# Reading a nanobody's interface with YoeB

The target is the putative mRNA interferase YoeB from Reichenbachiella, and the binder is a nanobody. All structures and changes in binding described here are computed, not measured.

Target sequence: MAILKFSSHAWLDYNHWQKNDLRIKIEIDKLCLSIVETPYEGEGYPQPLAYDLQNIWCRRINMEHRLIYRIHKGWIEILQCRLHY

Starting nanobody: QLQLVESGGGLVQAGGSLRLSCTASGFVLLMGWFRQGPGKEREFVASIFSDGRTTNYADSVKGRFTISRDNAKNTLYLQMNSLKSEDTAVYYCAAANYIRPDGRLREEDAHYWGKGTRVTVSS

Structure prediction before any mutation:
């Protein structure tokens, strides 16, 4: 049973959305609940961020923004939730 | 450091109502209430996720207590109706910056705690 935590960077992104666009923040909340339940499938078209980085995954928030997360043994780290590279 | 400050406790007659508040010094993902009655272990009461909609309640309070939060004010509420003498306890606000799949705040996961507010329900 994994737990889900935000990195410092992701926390800044999340607070940005809390202040500036609640519709995006609500979508991130939905994705977080999906990720903690099923890290590799579910809402937001989950896929690996890169071929050789199988522990780092991406879900789509909208056209512009992605939720990037790392799957650790026993926990999940949200790495960012604003923009994508 | 995140700070949690409870308010709203007091003396109330059985069948009455109280509303507890807890103000956080910053935003947190998961907030909730625990309580410790006289001579008892601290127990879970209710929790609410940052979406303001994903809630969990102890069976003993379902239908009588309502948890809510105002994210703009970083404030958590517990509306307690139909109070019973068994609800007499010190009520603690608690928080965690992570969640489990069921969305419930577990005591072992709570990293931030308030000092508590006393609720006494008289017969």
């Amino acid at each position: 049973m994994a737990i889900l935590k935000f990195s410092s960077h992701a926390w800044l992104d999340y607070n940005h959305w809390q202040k500036n666009d609640l519709r995006i923040k609500i979508e991130i909340d939905k994705l977080c609940l999906s990720i903690v339940e099923t890290p590799y499938e579910g809402e937001g078209y989950p896929q690996p961020l890169a071929y050789d980085l199988q522990n780092i995954w991406c879900r789509r928030i909208n056209m512009e923004h992605r939720l990037i997360y790392r799957i650790h043994k026993g926990w999940i780290e949200i790495l960012q939730c604003r923009l994508h590279y | 450091q995140l700070q949690l400050v409870e308010s709203g406790g007091g003396l109330v007659q059985a069948g009455g109502s109280l509303r507890l508040s807890c103000t956080a010094s910053g935003f947190v993902l998961l907030m909730g209430w625990f309580r410790q009655g006289p001579g008892k272990e601290r127990e879970f009461v209710a929790s609410i996720f940052s979406d303001g909609r994903t809630t969990n309640y102890a069976d003993s309070v379902k239908g009588r207590f309502t948890i809510s939060r105002d994210n703009a004010k970083n404030t958590l509420y517990l509306q307690m109706n139909s109070l019973k003498s068994e609800d007499t306890a010190v009520y603690y606000c608690a928080a965690a910056n992570y969640i489990r799949p069921d969305g419930r705040l577990r005591e072992e996961d709570a990293h931030y705690w308030g000092k508590g507010t006393r609720v006494t329900v008289s017969s």

Residues are numbered sequentially along each chain, without an antibody numbering scheme.

The starting nanobody uses all three of its binding loops, or CDRs. In CDR1, Phe27 and Leu29 lie against the target's helical Trp11 and Tyr14. In CDR2, Phe49, Ser50 and Asp51 gather around target Asp29. CDR3 runs from Asn97, on target Trp11, along the target's N-terminal strand, where binder Ile99 pairs its backbone with that of Leu4. Each trial modifies the running best, which at first is this design.

## Trial 1: proline 101 to alanine

Our model suggests that proline 101 to alanine greatly enhances recognition of the target. Alanine touches the same target residues as proline: Met1, Val36 and Glu37. Next door, binder Arg100 gains a hydrogen bond to the Met1 backbone, while binder Ser50 trades one with target Asp29 for one with Lys25. Removing proline's rigid ring may let the loop settle more comfortably. Ala101 is carried forward.

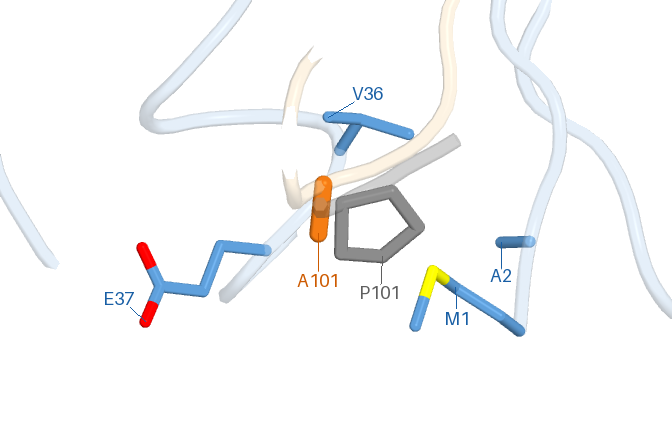
Proline 101 to alanine beside target Met1, Ala2, Val36 and Glu37, with the old side chain gray, the new one orange and target residues blue. In every panel, a dashed line is a polar contact in that particular model; the description keeps to bonds found in a majority of the models.

## Trial 2: isoleucine 99 to threonine, arginine 106 to glutamate

Given isoleucine 99 to threonine and arginine 106 to glutamate, the model expects sharply diminished binding. Beforehand, Ile99 rests on target Leu4 and Arg106 only grazes target Met1. The variant cannot be placed reliably. Lost hydrophobic bulk at 99 is a plausible cause, but the charge reversal could also contribute. Neither substitution is kept.

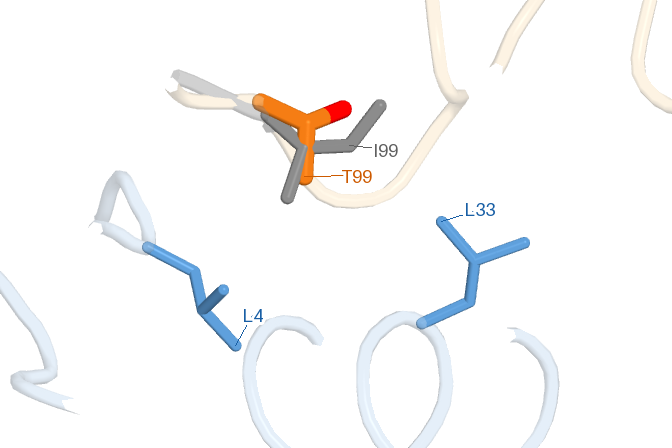
Isoleucine 99 to threonine, with target Leu4 and Leu33.

## Trial 3: phenylalanine 49 to asparagine, alanine 101 to threonine

With phenylalanine 49 to asparagine and alanine 101 to threonine, the binder is predicted to fall far short of the running best. The pair removes an aromatic ring from target Asp29 and Leu33 and adds a branched, polar side chain near target Val36. No dependable complex emerges to show which matters more, and both are dropped.

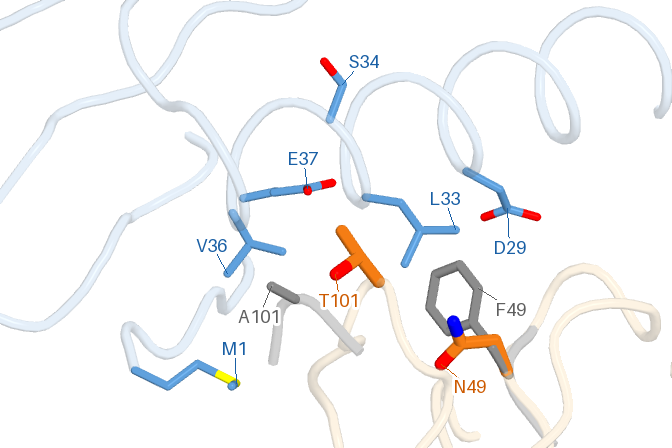
Phenylalanine 49 to asparagine and alanine 101 to threonine, overlaid on the earlier pose with target Met1, Asp29, Leu33, Ser34, Val36 and Glu37.

## Trial 4: isoleucine 99 to leucine

Modelled in complex with the target, the isoleucine 99 to leucine variant is seemingly a stronger binder. The backbone hydrogen bond with target Leu4 survives, while the packing shifts from Leu4 to the helical Cys32, Leu33 and Val36. Leucine is the same size as isoleucine but branches farther from the backbone, which may suit this hydrophobic patch. Leu99 joins the running best.

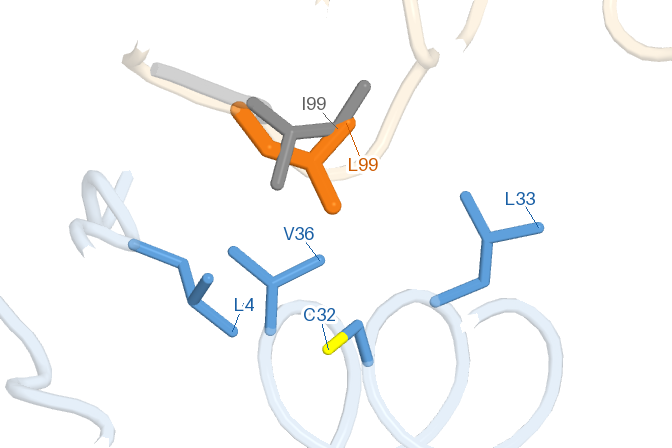
Isoleucine 99 to leucine, among target Leu4, Cys32, Leu33 and Val36.

## Trial 5: tyrosine 98 to serine, arginine 106 to tyrosine

In this binder, tyrosine 98 to serine with arginine 106 to tyrosine boosts predicted binding. Tyr98 lies across target Ile3 and Lys5, whereas serine meets only Ile3. Position 106 still just brushes target Met1, and binder Asp102 now settles against that methionine. A smaller residue at 98 might ease the loop's fit along the strand, though this trial alone cannot divide the credit. Both substitutions are carried forward.

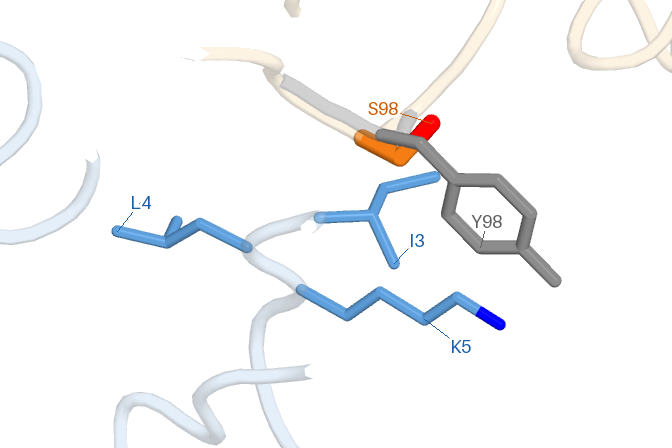
Tyrosine 98 to serine, alongside target Ile3, Leu4 and Lys5.

## Trial 6: phenylalanine 49 to methionine, aspartate 102 to arginine

In silico, phenylalanine 49 to methionine with aspartate 102 to arginine should lower affinity. Methionine preserves the contacts with target Asp29 and Leu33, but residue 102 leaves target Met1 and scarcely reaches Leu33 and Glu37. Although some contacts form elsewhere, binder Leu99 and Ala101 both lose target Val36. Either substitution could drive this rearrangement, and the running best stands.

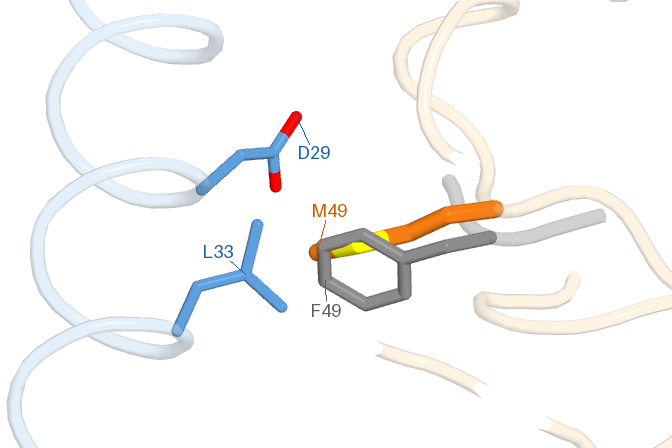
Phenylalanine 49 to methionine, with target Asp29 and Leu33.

## Trial 7: serine 50 to leucine

Our model suggests that serine 50 to leucine severely hinders recognition. Serine's hydroxyl forms hydrogen bonds with target Tyr14 and Lys25. Leucine keeps only the backbone bond to Lys25 and leans on Tyr14, while binder Leu29 loses its contact with that tyrosine. The larger side chain appears to crowd the site, so Ser50 stays.

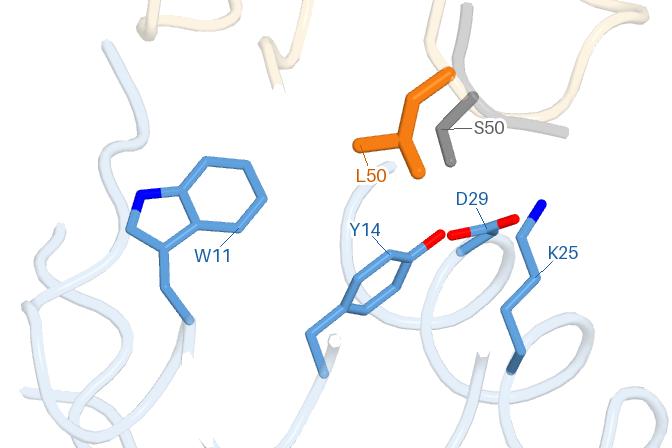
Serine 50 to leucine, near target Trp11, Tyr14, Lys25 and Asp29.

## Trial 8: leucine 99 to arginine

Given leucine 99 to arginine, the model expects much weaker binding. It finds no convincing arrangement for the variant, so any explanation rests on the old contacts. Leucine lies against target Cys32, Leu33 and Val36, a nonpolar surface likely to accommodate a long, charged side chain poorly. Leu99 is retained.

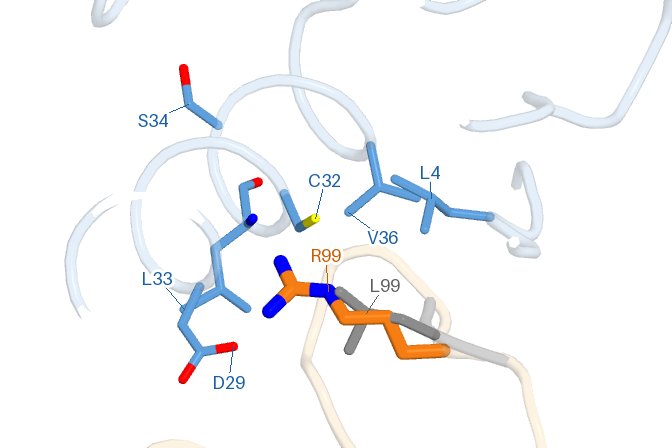
Leucine 99 to arginine, overlaid on the earlier pose with target Leu4, Asp29, Cys32, Leu33, Ser34 and Val36.

## Trial 9: valine 28 to methionine, phenylalanine 49 to histidine

With valine 28 to methionine and phenylalanine 49 to histidine, the binder is predicted to underperform the running best. Position 28 hardly meets target Trp11 in either form. Histidine keeps target Asp29 but loses Leu33, and binder Ser50 loses its backbone bond to target Lys25. The smaller, more polar ring may support CDR2 less well, though Met28 cannot be cleared. Neither is kept.

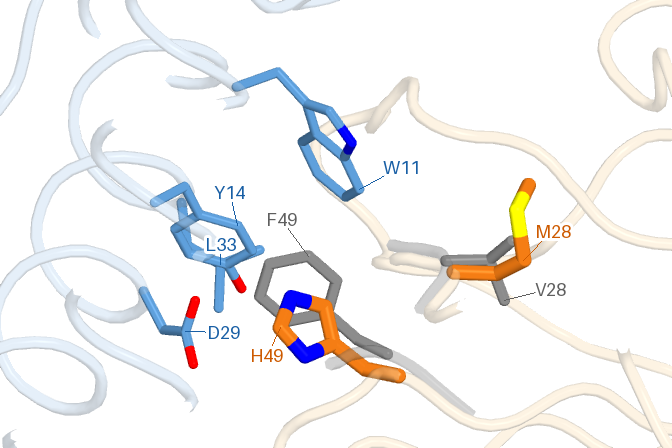
Valine 28 to methionine and phenylalanine 49 to histidine, with target Trp11, Tyr14, Asp29 and Leu33.

## Trial 10: aspartate 51 to asparagine

The modelled aspartate 51 to asparagine variant seems little different as a binder. Both side chains rest against target Asp29. Removing a negative charge beside another might be expected to help, but the result suggests that any repulsion here costs little. Asp51 remains.

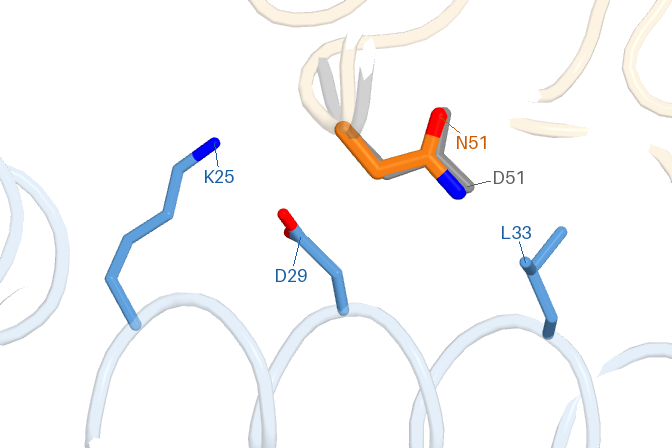
Aspartate 51 to asparagine, near target Lys25, Asp29 and Leu33.

## Trial 11: asparagine 97 to arginine

In this binder, asparagine 97 to arginine leaves predicted binding about the same. Either residue lies against target Trp11. Arginine can interact favorably with an aromatic ring, but here its length and charge bring no new partner, and Asn97 stays.

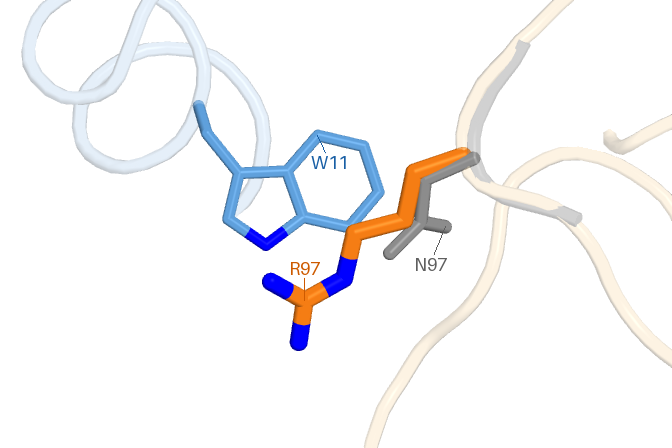
Asparagine 97 to arginine, beside target Trp11.

## Trial 12: serine 50 to isoleucine

In silico, serine 50 to isoleucine should lower affinity steeply. Like leucine, isoleucine keeps the backbone bond to target Lys25 and replaces the hydroxyl's bonds with packing against Tyr14. Binder Phe27 and Leu29 both lose that tyrosine, and binder Asn97 loses target Trp11. Bulk again seems to disturb neighboring contacts, and the substitution is dropped.

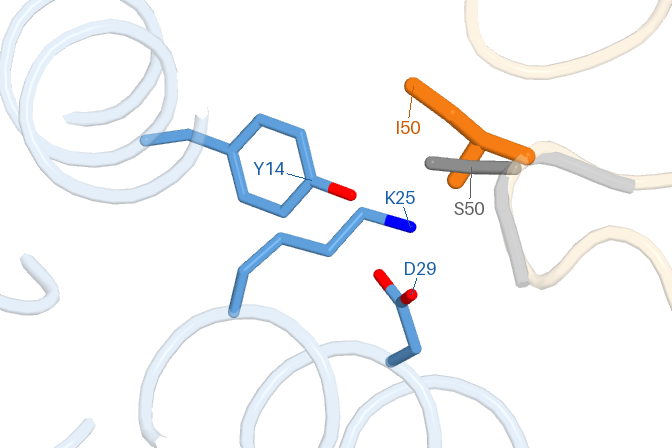
Serine 50 to isoleucine, with target Tyr14, Lys25 and Asp29.

## Trial 13: phenylalanine 49 to asparagine, leucine 99 to valine

Our model suggests that phenylalanine 49 to asparagine with leucine 99 to valine greatly hinders recognition. Both original side chains touch target Leu33, and shortening them together may leave that helix poorly covered. The variant's placement is too uncertain to confirm this, and the two effects cannot be separated. The running best is unchanged.

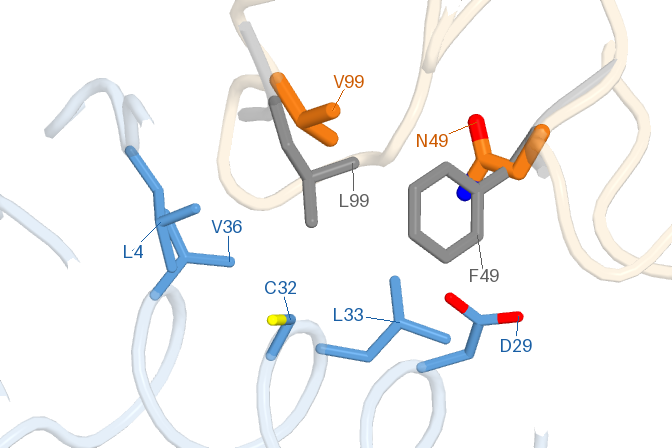
Phenylalanine 49 to asparagine and leucine 99 to valine, overlaid on the earlier pose with target Leu4, Asp29, Cys32, Leu33 and Val36.

## Trial 14: serine 50 to alanine

Given serine 50 to alanine, the model expects essentially unaltered binding. Alanine gives up the side-chain hydrogen bonds to target Tyr14 and Lys25 while keeping the backbone bond. The hydroxyl therefore seems dispensable, which points to size as the trouble with leucine and isoleucine. The running best keeps serine.

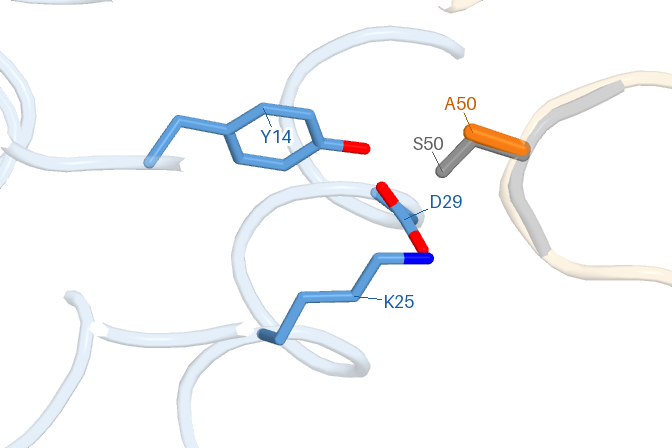
Serine 50 to alanine, with target Tyr14, Lys25 and Asp29.

## Trial 15: phenylalanine 49 to tyrosine

With phenylalanine 49 to tyrosine, the binder is predicted to perform like the running best. The ring still covers target Asp29 and Leu33, and its hydroxyl adds a hydrogen bond to the Asp29 backbone. That bond may merely repay the cost of taking the hydroxyl out of water. Phe49 stays.

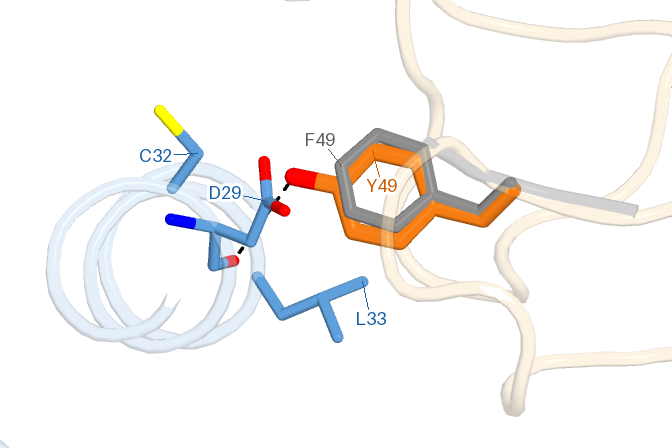
Phenylalanine 49 to tyrosine, beside target Asp29, Cys32 and Leu33.

## Trial 16: serine 50 to valine

Modelled with the target, the serine 50 to valine variant is seemingly a weaker binder. Like alanine, valine retains only the backbone bond to target Lys25, so the contacts do not explain their difference. Size offers a likely reading, since valine falls between alanine and leucine in both bulk and outcome. It is not kept.

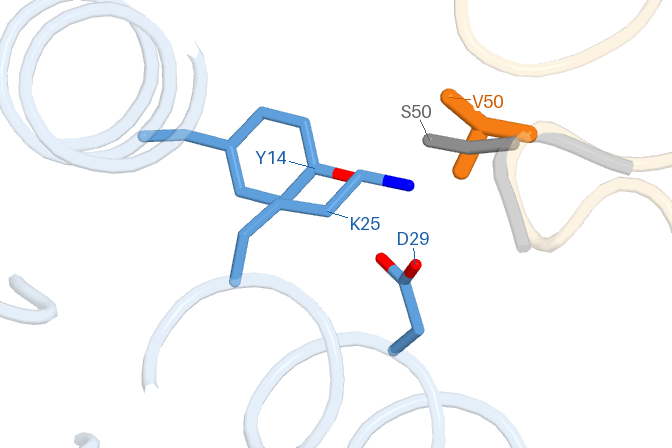
Serine 50 to valine, with target Tyr14, Lys25 and Asp29.

## Trial 17: leucine 29 to tyrosine, arginine 100 to proline

In this binder, leucine 29 to tyrosine with arginine 100 to proline drastically reduces predicted binding. Leu29 nestles among target Phe6, Trp11 and Tyr14, while Arg100 touches target Ile3 and bonds to the Met1 backbone. Tyrosine might overfill the aromatic cluster, or proline might distort CDR3, but there is no trustworthy structure to consult. Both are discarded.

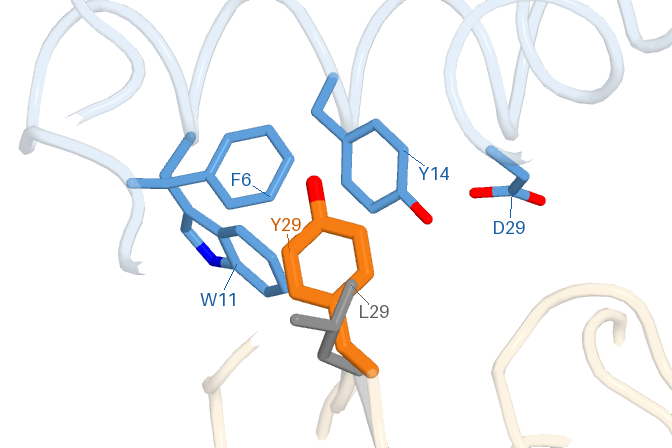
Leucine 29 to tyrosine, overlaid on the earlier pose with target Phe6, Trp11, Tyr14 and Asp29.

## Trial 18: tyrosine 106 to arginine

In silico, tyrosine 106 to arginine should not appreciably alter affinity. Either residue only skims target Met1. Because this undoes half of trial 5 at no clear cost, that earlier gain probably belongs to Ser98. Tyr106 remains in place.

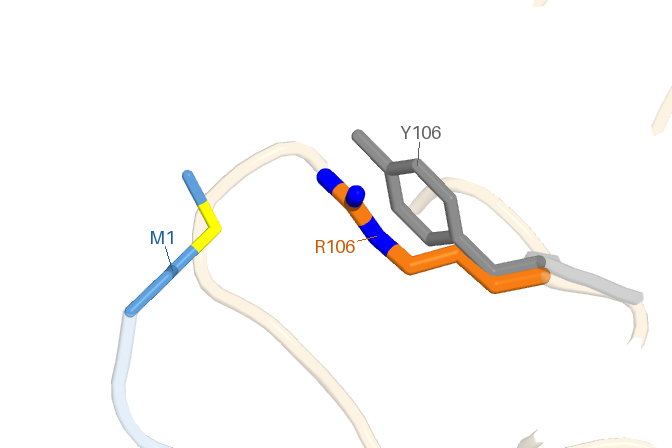
Tyrosine 106 to arginine, near target Met1.

## Trial 19: leucine 99 to glutamine

Our model suggests that leucine 99 to glutamine strongly hinders recognition. The variant has no well-defined position on the target. Glutamine is close to leucine in size, so its polar amide is the likelier mismatch with target Cys32, Leu33 and Val36. Leu99 stays.

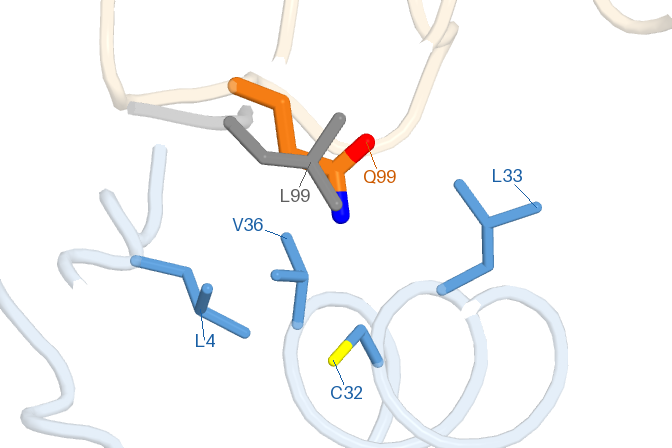
Leucine 99 to glutamine, with target Leu4, Cys32, Leu33 and Val36.

## The resulting design

The overall best is the design from trial 5, predicted to bind far better than the start and modelled with a confident interface. It carries tyrosine 98 to serine, isoleucine 99 to leucine, proline 101 to alanine and arginine 106 to tyrosine.

Final nanobody: QLQLVESGGGLVQAGGSLRLSCTASGFVLLMGWFRQGPGKEREFVASIFSDGRTTNYADSVKGRFTISRDNAKNTLYLQMNSLKSEDTAVYYCAAANSLRADGRLYEEDAHYWGKGTRVTVSS

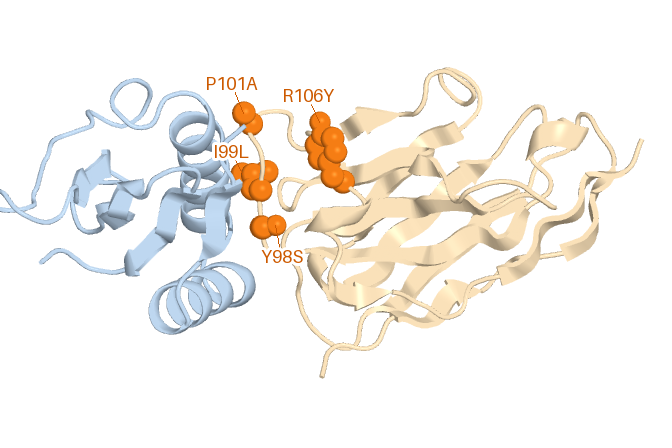
The final complex, with the target pale blue, the binder pale orange and side chains that differ from the start as orange spheres.

## What this target wants from a binder

The predictions favor a CDR3 that pairs its backbone with target Leu4 and presents leucine at 99 to target Cys32, Leu33 and Val36. Polar or charged residues at 99 are best avoided. Nearby, alanine is preferred to proline at 101, and serine probably to tyrosine at 98, while binder Arg100 and Asp102 cover the target's N terminus.

In CDR2, the predictions favor serine or alanine at 50, with valine worse and leucine or isoleucine far worse. Phenylalanine or tyrosine suits 49, over target Asp29 and Leu33. Other residues there fare worse, though always alongside a second substitution.

Binder Phe27 and Leu29 supply hydrophobic contact with target Trp11 and Tyr14, although neither is tested alone. Binder positions 51, 97 and 106 tolerate the single substitutions tried, each of which changes charge. Across this surface, predicted binding seems to depend more on well-fitted nonpolar side chains and freedom from crowding than on extra side-chain hydrogen bonds.